Client: The target is the C-terminal domain of Haemophilus ducreyi TonB: KAALQRALQHRANNAYPAREKMMRKTGVVTLGFTISPSGKLIDVTVLNSSGNQNLDAAAVQAAEATKVAPPPIGFPPNVTVPIKFSIQ

My starting antibody Fv is: VH: QVQLVQSGAEVKKPGASVKVSCKAFGYTFTDYYMHWVRQAPGQGLEWVGWIDTYSGETRYAQKFQGRVTMTRDTSISTAYMELSRLRSDDTAVYYCARRRRGQPSALDSWGQGTMVTVSS VL: DIQMTQSPSSVSASVGDRVTIACQASQYISNKVNWYQQRPGKAPQLLIYKASNLHSGVPSRFSGSGSGTDFTLTINSLQPEDFATYYCQQGYSIPITFGGGTKLEIK

The two are predicted to dock like this:
């Protein structure tokens, strides 16, 4: 799970919307999803909004573009991950 | 063959509590979230919350936070919704509806509904 | 919360007609819109998921389209069993929210 959070955070950082970054808009988006047998993140849902719809969308798109190793046996079927958009 | 069967209609006084059950047939209960959605007479659909039937984890709409409790018993494939401190505006049909984890997040099977009437 | 605005609130049509129902989200929701049919006195039933995918067993005269904020449900060649109320629903964020409904009545 820690490797998953690092991968998501890295992809989200690279997808930080330019307008929001320039205006110094920050926040935390909490996402829920399932990891498929092929390692895709599916059924991505915003569980807690950052308060900024563009930051939320960036987090969702980052998650939907992320592929990870197939989950091990016994891995929880649902995953909740916070994604932080911050300056510096 | 998939079927969600809910408990029968309830008439309650203001201030009481109600517990509605939803028994699942024809599928693996823990592969699906169970949502609860209500519909006041002549009105549209309002989400109450969900329970992850595998873990027991819940999320509730803010207006119900503190008054609703969702539980499940995996040994009998049954989900429950309990709503406390009932008011007349809680009068509605309460539906359970399943959502497959890891599939399109749509409510693909619904129970028949449970009418809850709150009157003095 | 994301508001879903449905139009029209009601429509009167004849068997064989084509009907289009619109649904607009108050913000971007990708393609995460589902459509439901509710007959009087019955529970809703899923028709379309993720904007355009037909749920198993739903007749091909039903179709959905849209992305972002604007979505439509289309019924080609109305049948007598299609007279019901239709709801859109967003699955993008909690709380999940429904449109106000469109009642389809026989002319």
């Amino acid at each position: 799970k820690a490797a998953l959070q690092r991968a998501l955070q890295h992809r989200a950082n690279n997808a930080y919307p330019a307008r929001e970054k320039m205006m110094r808009k920050t926040g935390v988006v909490t996402l829920g999803f399932t990891i498929s047998p092929s390692g895709k993140l599916i059924d991505v849902t915003v569980l807690n909004s950052s308060g900024n719809q563009n930051l939320d969308a960036a987090a969702v798109q980052a998650a939907e573009a992320t592929k990870v190793a197939p989950p091990p046996i016994g891995f929880p079927p649902n995953v909740t991950v916070p994604i932080k958009f911050s300056i510096q | 063959q998939v079927q969600l069967v809910q408990s029968g209609a309830e008439v309650k006084k203001p201030g009481a509590s109600v517990k509605v059950s939803c028994k699942a047939f024809g599928y693996t209960f823990t592969d699906y979230y169970m949502h609860w959605v209500r519909q006041a007479p002549g009105q549209g659909l309002e989400w109450v919350g969900w329970i992850d039937t595998y873990s027991g984890e819940t999320r509730y709409a803010q207006k119900f936070q503190g008054r609703v409790t969702m539980t499940r018993d995996t040994s009998i494939s049954t989900a429950y919704m309990e709503l406390s401190r009932l008011r007349s505006d809680d009068t509605a049909v309460y539906y359970c509806a399943r959502r497959r984890r890891g599939q399109p997040s749509a409510l693909d099977s619904w129970g028949q509904g449970t009418m809850v009437t709150v009157s003095s | 919360d994301i508001q879903m605005t449905q139009s029209p609130s009601s429509v009167s049509a004849s068997v064989g007609d084509r009907v289009t129902i619109a649904c607009q989200a108050s913000q971007y929701i990708s393609n995460k819109v589902n459509w439901y049919q509710q007959r009087p006195g019955k529970a809703p039933q899923l028709l379309i998921y993720k904007a355009s995918n037909l749920h198993s067993g739903v007749p091909s005269r039903f179709s959905g389209s849209g992305s972002g904020t604007d979505f439509t449900l289309t019924i080609n060649s109305l049948q007598p069993e299609d007279f019901a109320t239709y709801y859109c629903q967003q699955g993008y964020s909690i709380p999940i929210t429904f449109g106000g409904g469109t009642k389809l009545e026989i002319k």

How does it sit?

Consultant: All structures and binding outcomes here are predictions from modelled interfaces, not measurements. Numbering runs sequentially along each chain; H: and L: mark the heavy and light chains, and target residues have no prefix.

L:Tyr92 and L:Ile94 pair backbones with the target strand at Val46. H:Trp50 rests against Leu47, and heavy-chain loops cover Pro77 and Asn78. Salt bridges join H:Arg99 to Asp43 and L:Lys32 to Glu64.

Client: H:Asp52 only grazes Asn78. What does H:Asp52Thr do?

Consultant: It ranks higher and becomes the baseline. Threonine packs against Asn78, perhaps fitting more snugly, although H:Gly102 loses its hydrogen bond to Thr34.

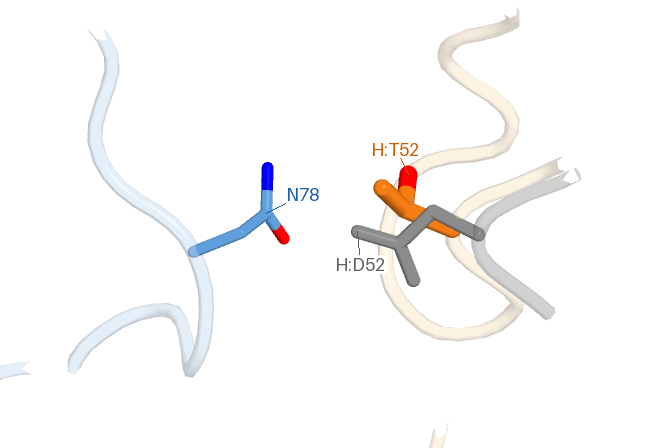
H:Asp52Thr beside Asn78, with the old side chain gray, the new orange and target residues blue. Dashes in these pictures mark polar contacts in a single prediction; only those that persist from model to model count as bonds in the text.

Client: And H:Gln103Lys, where glutamine brushes Asp43?

Consultant: The ranking hardly moves, so the baseline stays. Lysine also just skims Asp43, apparently gaining little from the opposite charge.

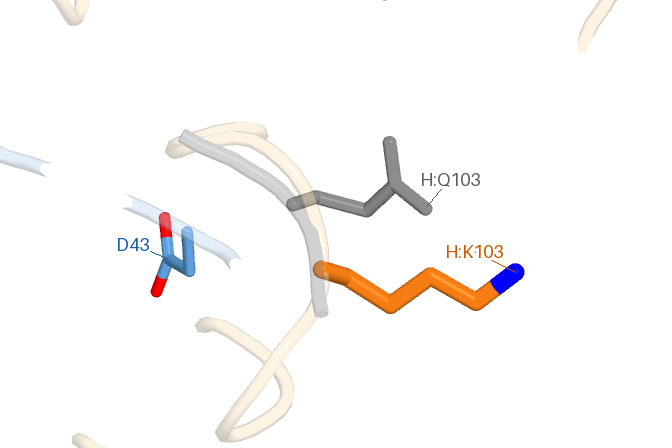
H:Gln103Lys near Asp43.

Client: What about H:Thr30Leu, at the fringe of Pro77?

Consultant: It is expected neither to help nor to hurt, and is dropped. Leucine finds no lasting contact, suggesting a peripheral position.

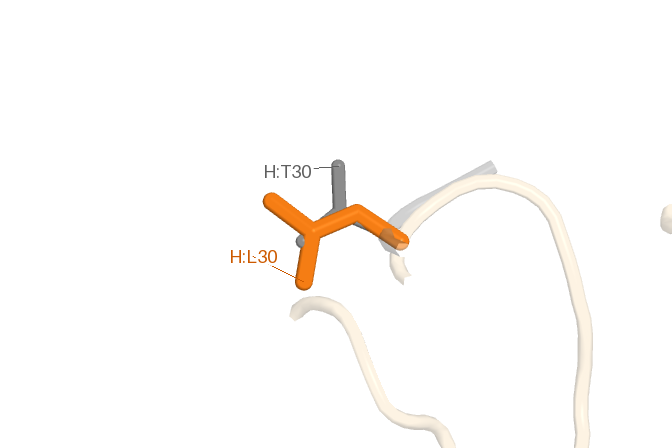
H:Thr30Leu, with no target residue close enough to draw.

Client: H:Tyr54 lies against Pro76 and Pro77. How does H:Tyr54Glu fare?

Consultant: It ranks about level and is not kept. Glutamate still reaches Pro77, so the ring seems dispensable.

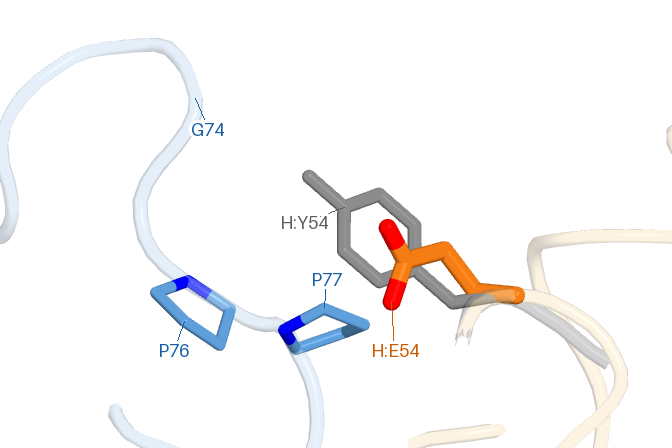
H:Tyr54Glu with Gly74, Pro76 and Pro77.

Client: Suppose H:Thr52Asp, at Asn78, joins H:Met34Ile and H:Thr53Leu, at positions without steady target contact.

Consultant: No real change is predicted, and the baseline stands. Aspartate hydrogen-bonds to Asn78, while the others stay off the target. That bond may offset the lost packing, so threonine is not the only workable choice.

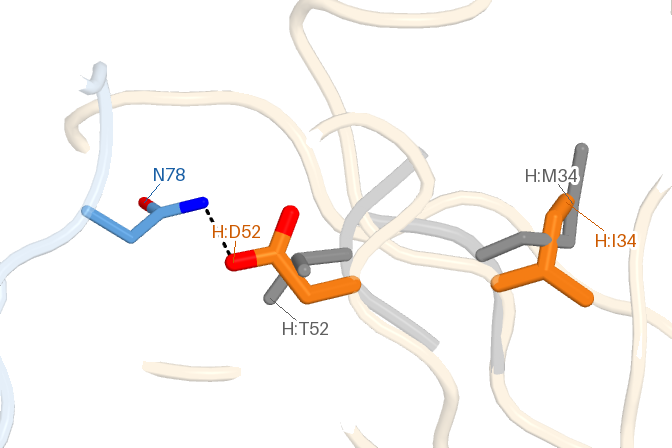
H:Thr52Asp and H:Met34Ile, with Asn78.

Client: What of H:Arg101Tyr, H:Leu107Phe and L:Tyr92Met? In the baseline, only L:Tyr92 steadily engages the target, at Val46 and Val60.

Consultant: This candidate is a predicted gain, and all three carry forward. H:Tyr101 covers Pro77 and Asn78, L:Met92 keeps the backbone bond and Val60 contact, and H:Phe107 stays off the target. Aromatic rings suit proline surfaces, which may explain the gain, but no substitution is isolated.

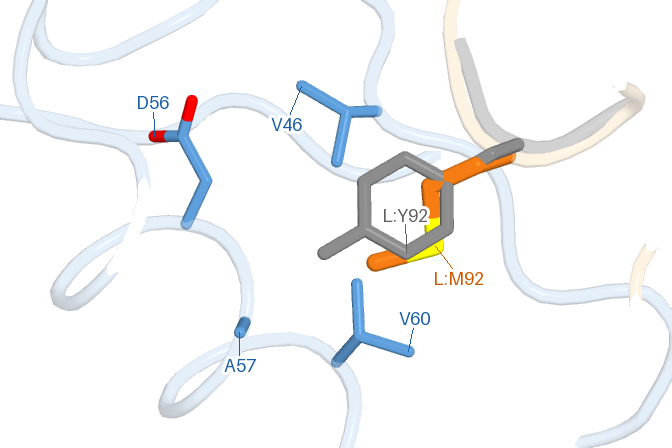
L:Tyr92Met among Val46, Ala57 and Val60.

Client: H:Trp50 leans on Leu47. What happens with H:Trp50Leu?

Consultant: A large predicted loss, so tryptophan stays. Leucine makes no steady contact, probably being too small to reach Leu47, and H:Thr52 and H:Glu57 lose hold of Asn78.

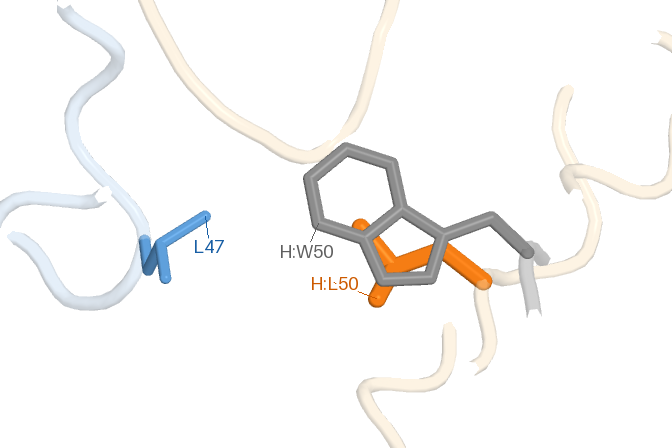
H:Trp50Leu beside Leu47.

Client: Consider H:Tyr101Trp, H:Pro104Arg and L:Ser93Asp. The tyrosine meets Pro77 and Asn78, the serine meets Val46, and the proline has no stable partner.

Consultant: They rank far lower and are discarded. The model cannot place this binder reliably, so contacts cannot explain why.

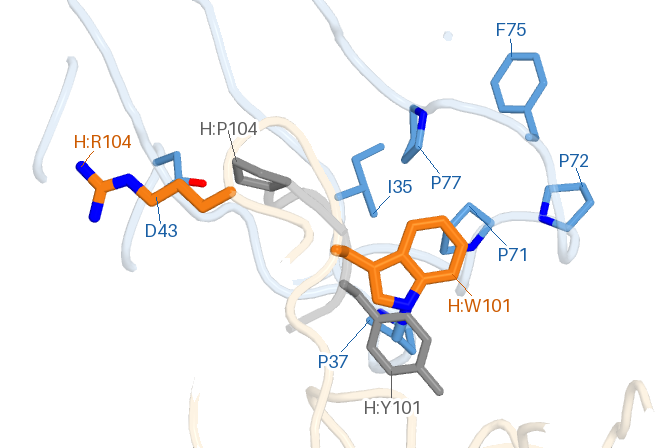
H:Tyr101Trp and H:Pro104Arg near Asp43, Phe75 and Pro77, with the old binder laid onto the new pose.

Client: And H:Tyr54Leu, H:Glu57Leu and L:Gln27Thr? The tyrosine touches Pro76 and Pro77 and bonds to Gly74's backbone, the glutamate bonds to Asn78, and the glutamine meets Gln53.

Consultant: Together they are expected to hurt badly, and none is kept. No trustworthy binding arrangement emerges. Removing hydrogen-bonding groups could matter, but that is conjecture.

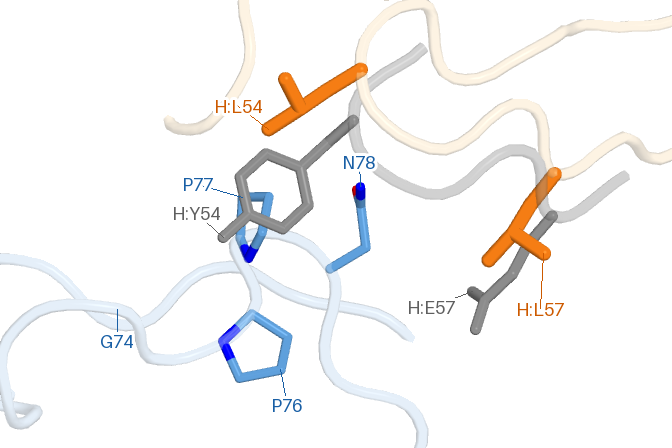
H:Tyr54Leu and H:Glu57Leu with Gly74, Pro76, Pro77 and Asn78.

Client: How about H:Tyr33Phe, H:Gln103Glu and L:Gly91Ser? The tyrosine now grazes Asp43 and Asn78, the glycine grazes Thr45, and the glutamine holds nothing steadily.

Consultant: This candidate ranks far lower, leaving the baseline in place. H:Glu103 packs against Ile42 and the other two make only glancing contact, while H:Trp50 loses Leu47. That disruption may be the cost, though its source is unclear.

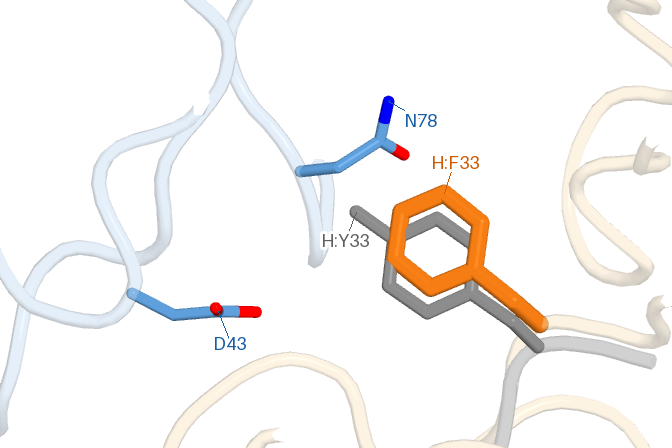
H:Tyr33Phe near Asp43 and Asn78.

Client: What if H:Tyr54Glu and H:Gln103Glu come with L:Ile96Trp? Of the old residues, only the tyrosine has steady contacts, at Gly74, Pro76 and Pro77.

Consultant: The set is predicted to stabilize the complex and becomes the baseline. L:Trp96 reaches Thr45, H:Glu54 retains Pro77, and H:Glu103 brushes Ile42. Since H:Tyr54Glu alone was neutral earlier, the bulky tryptophan filling space is a plausible but unproven explanation.

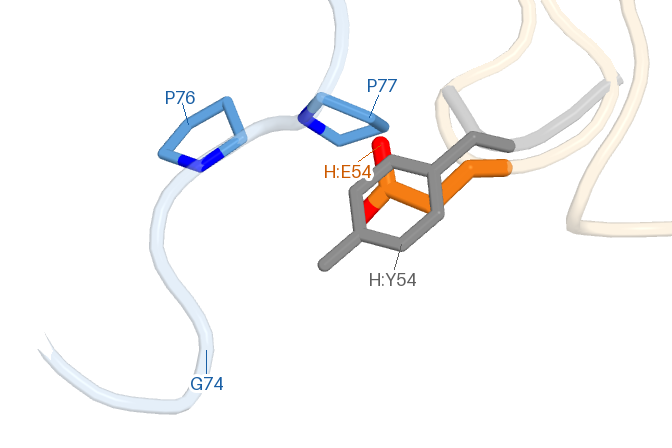
H:Tyr54Glu beside Gly74, Pro76 and Pro77.

Client: Take H:Ser105His, L:Ser93Leu and L:Ile94Val, whose current side chains contact Asp43, Val46 and Leu47, respectively.

Consultant: The prediction is essentially unchanged, so they are not adopted. Each keeps its partner, though L:Leu93 loses a hydrogen bond to Val46. Preserving the Asp43 bond and the backbone pairing probably explains the tolerance.

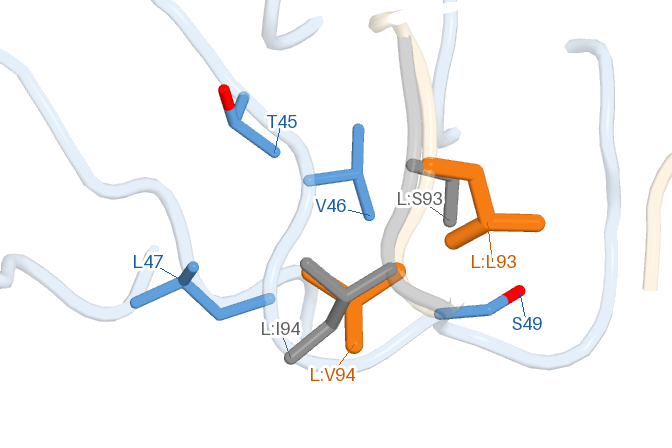
L:Ile94Val and L:Ser93Leu along Thr45, Val46 and Leu47.

Client: And H:Glu57Asp, H:Tyr101Trp and L:Tyr28Met? The glutamate bonds to Asn78, H:Tyr101 covers Pro77 and Asn78, and L:Tyr28 rests on Ala57.

Consultant: They are predicted to destabilize the complex greatly and are set aside. The shorter aspartate loses Asn78, tryptophan keeps only Pro77, and methionine merely skims Gln53. Thinner contact with both loop and helix is the likely cause.

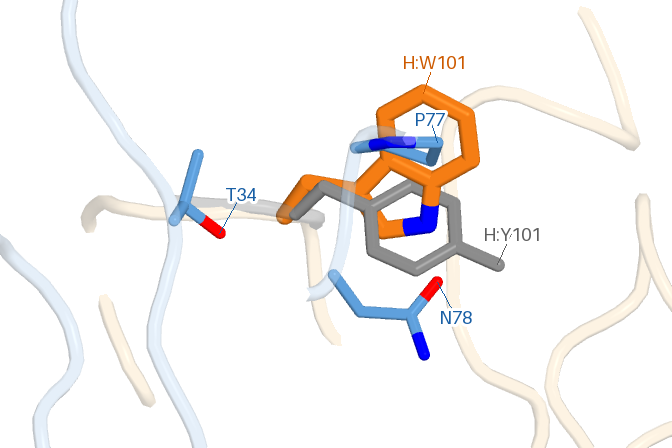
H:Tyr101Trp with Thr34, Pro77 and Asn78.

Client: H:Arg59 also lies against Leu47. What does H:Arg59Trp do?

Consultant: It ranks alongside the baseline, which stays. Tryptophan contacts Leu47 too, suggesting that either side chain supplies enough packing surface.

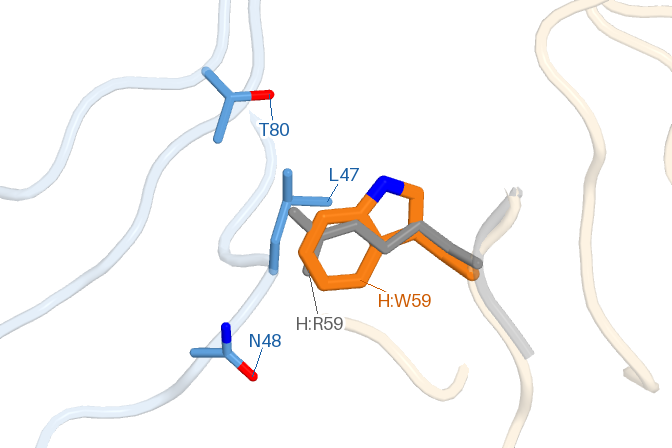
H:Arg59Trp near Leu47, Asn48 and Thr80.

Client: What about H:Tyr101Trp, L:Met92Tyr and L:Ile94Thr? The tyrosine sits on Pro77 and Asn78, the methionine on Ala57 and Val60, and the isoleucine on Leu47.

Consultant: The predicted loss is large, so none carries forward. H:Trp101 keeps both partners, L:Tyr92 packs against Val46 and Val60, and the backbone pairing survives. However, L:Thr94 trades packing on Leu47 for a hydrogen bond to its backbone, and other heavy-chain packing at Pro77 and Asn78 disappears. Lost nonpolar contact may be responsible, but no single substitution can be blamed.

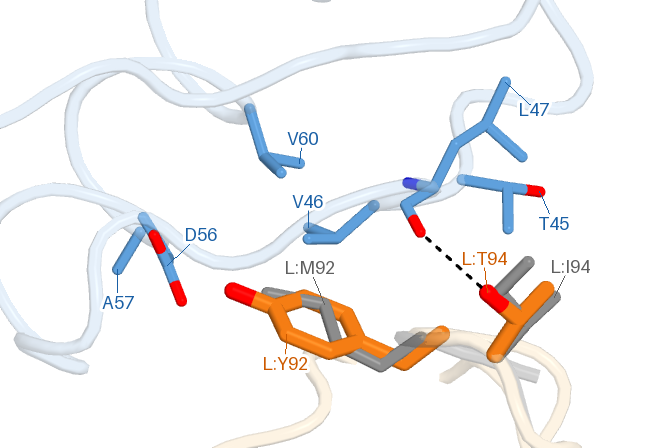
L:Met92Tyr and L:Ile94Thr with Val46, Leu47, Ala57 and Val60.

Client: Which design ranks highest overall?

Consultant: The one carrying H:Asp52Thr, H:Tyr54Glu, H:Arg101Tyr, H:Gln103Glu, H:Leu107Phe, L:Tyr92Met and L:Ile96Trp. It ranks far higher than the start, with a confidently predicted interface.

Its sequence is: VH: QVQLVQSGAEVKKPGASVKVSCKAFGYTFTDYYMHWVRQAPGQGLEWVGWITTESGETRYAQKFQGRVTMTRDTSISTAYMELSRLRSDDTAVYYCARRRYGEPSAFDSWGQGTMVTVSS VL: DIQMTQSPSSVSASVGDRVTIACQASQYISNKVNWYQQRPGKAPQLLIYKASNLHSGVPSRFSGSGSGTDFTLTINSLQPEDFATYYCQQGMSIPWTFGGGTKLEIK

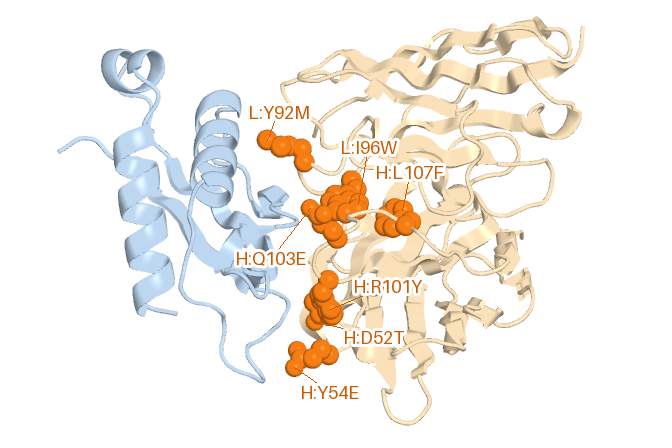
The final complex, with the target pale blue, the binder pale orange and substituted side chains as orange spheres.

Client: So what does this target want from a binder?

Consultant: Along the strand, the predictions favor backbone pairing from L:Met92 and L:Ile94 to Val46, surrounded by nonpolar side chains. The large ring of H:Trp50 on Leu47 has the clearest support. Less certainly, they favor isoleucine or valine at L:94 and tryptophan at L:96, over Thr45.

At Pro77 and Asn78, they favor packing from H:Tyr101 and H:Thr52, with hydrogen bonds from H:Tyr33 and H:Glu57. The salt bridges from H:Arg99 and L:Lys32 remain, though no candidate tests them.

They argue against shrinking H:Trp50. Tryptophan at H:101, threonine at L:94 and replacements of H:Glu57 also deserve caution: each appears only in much lower-ranked candidates, although always alongside other substitutions.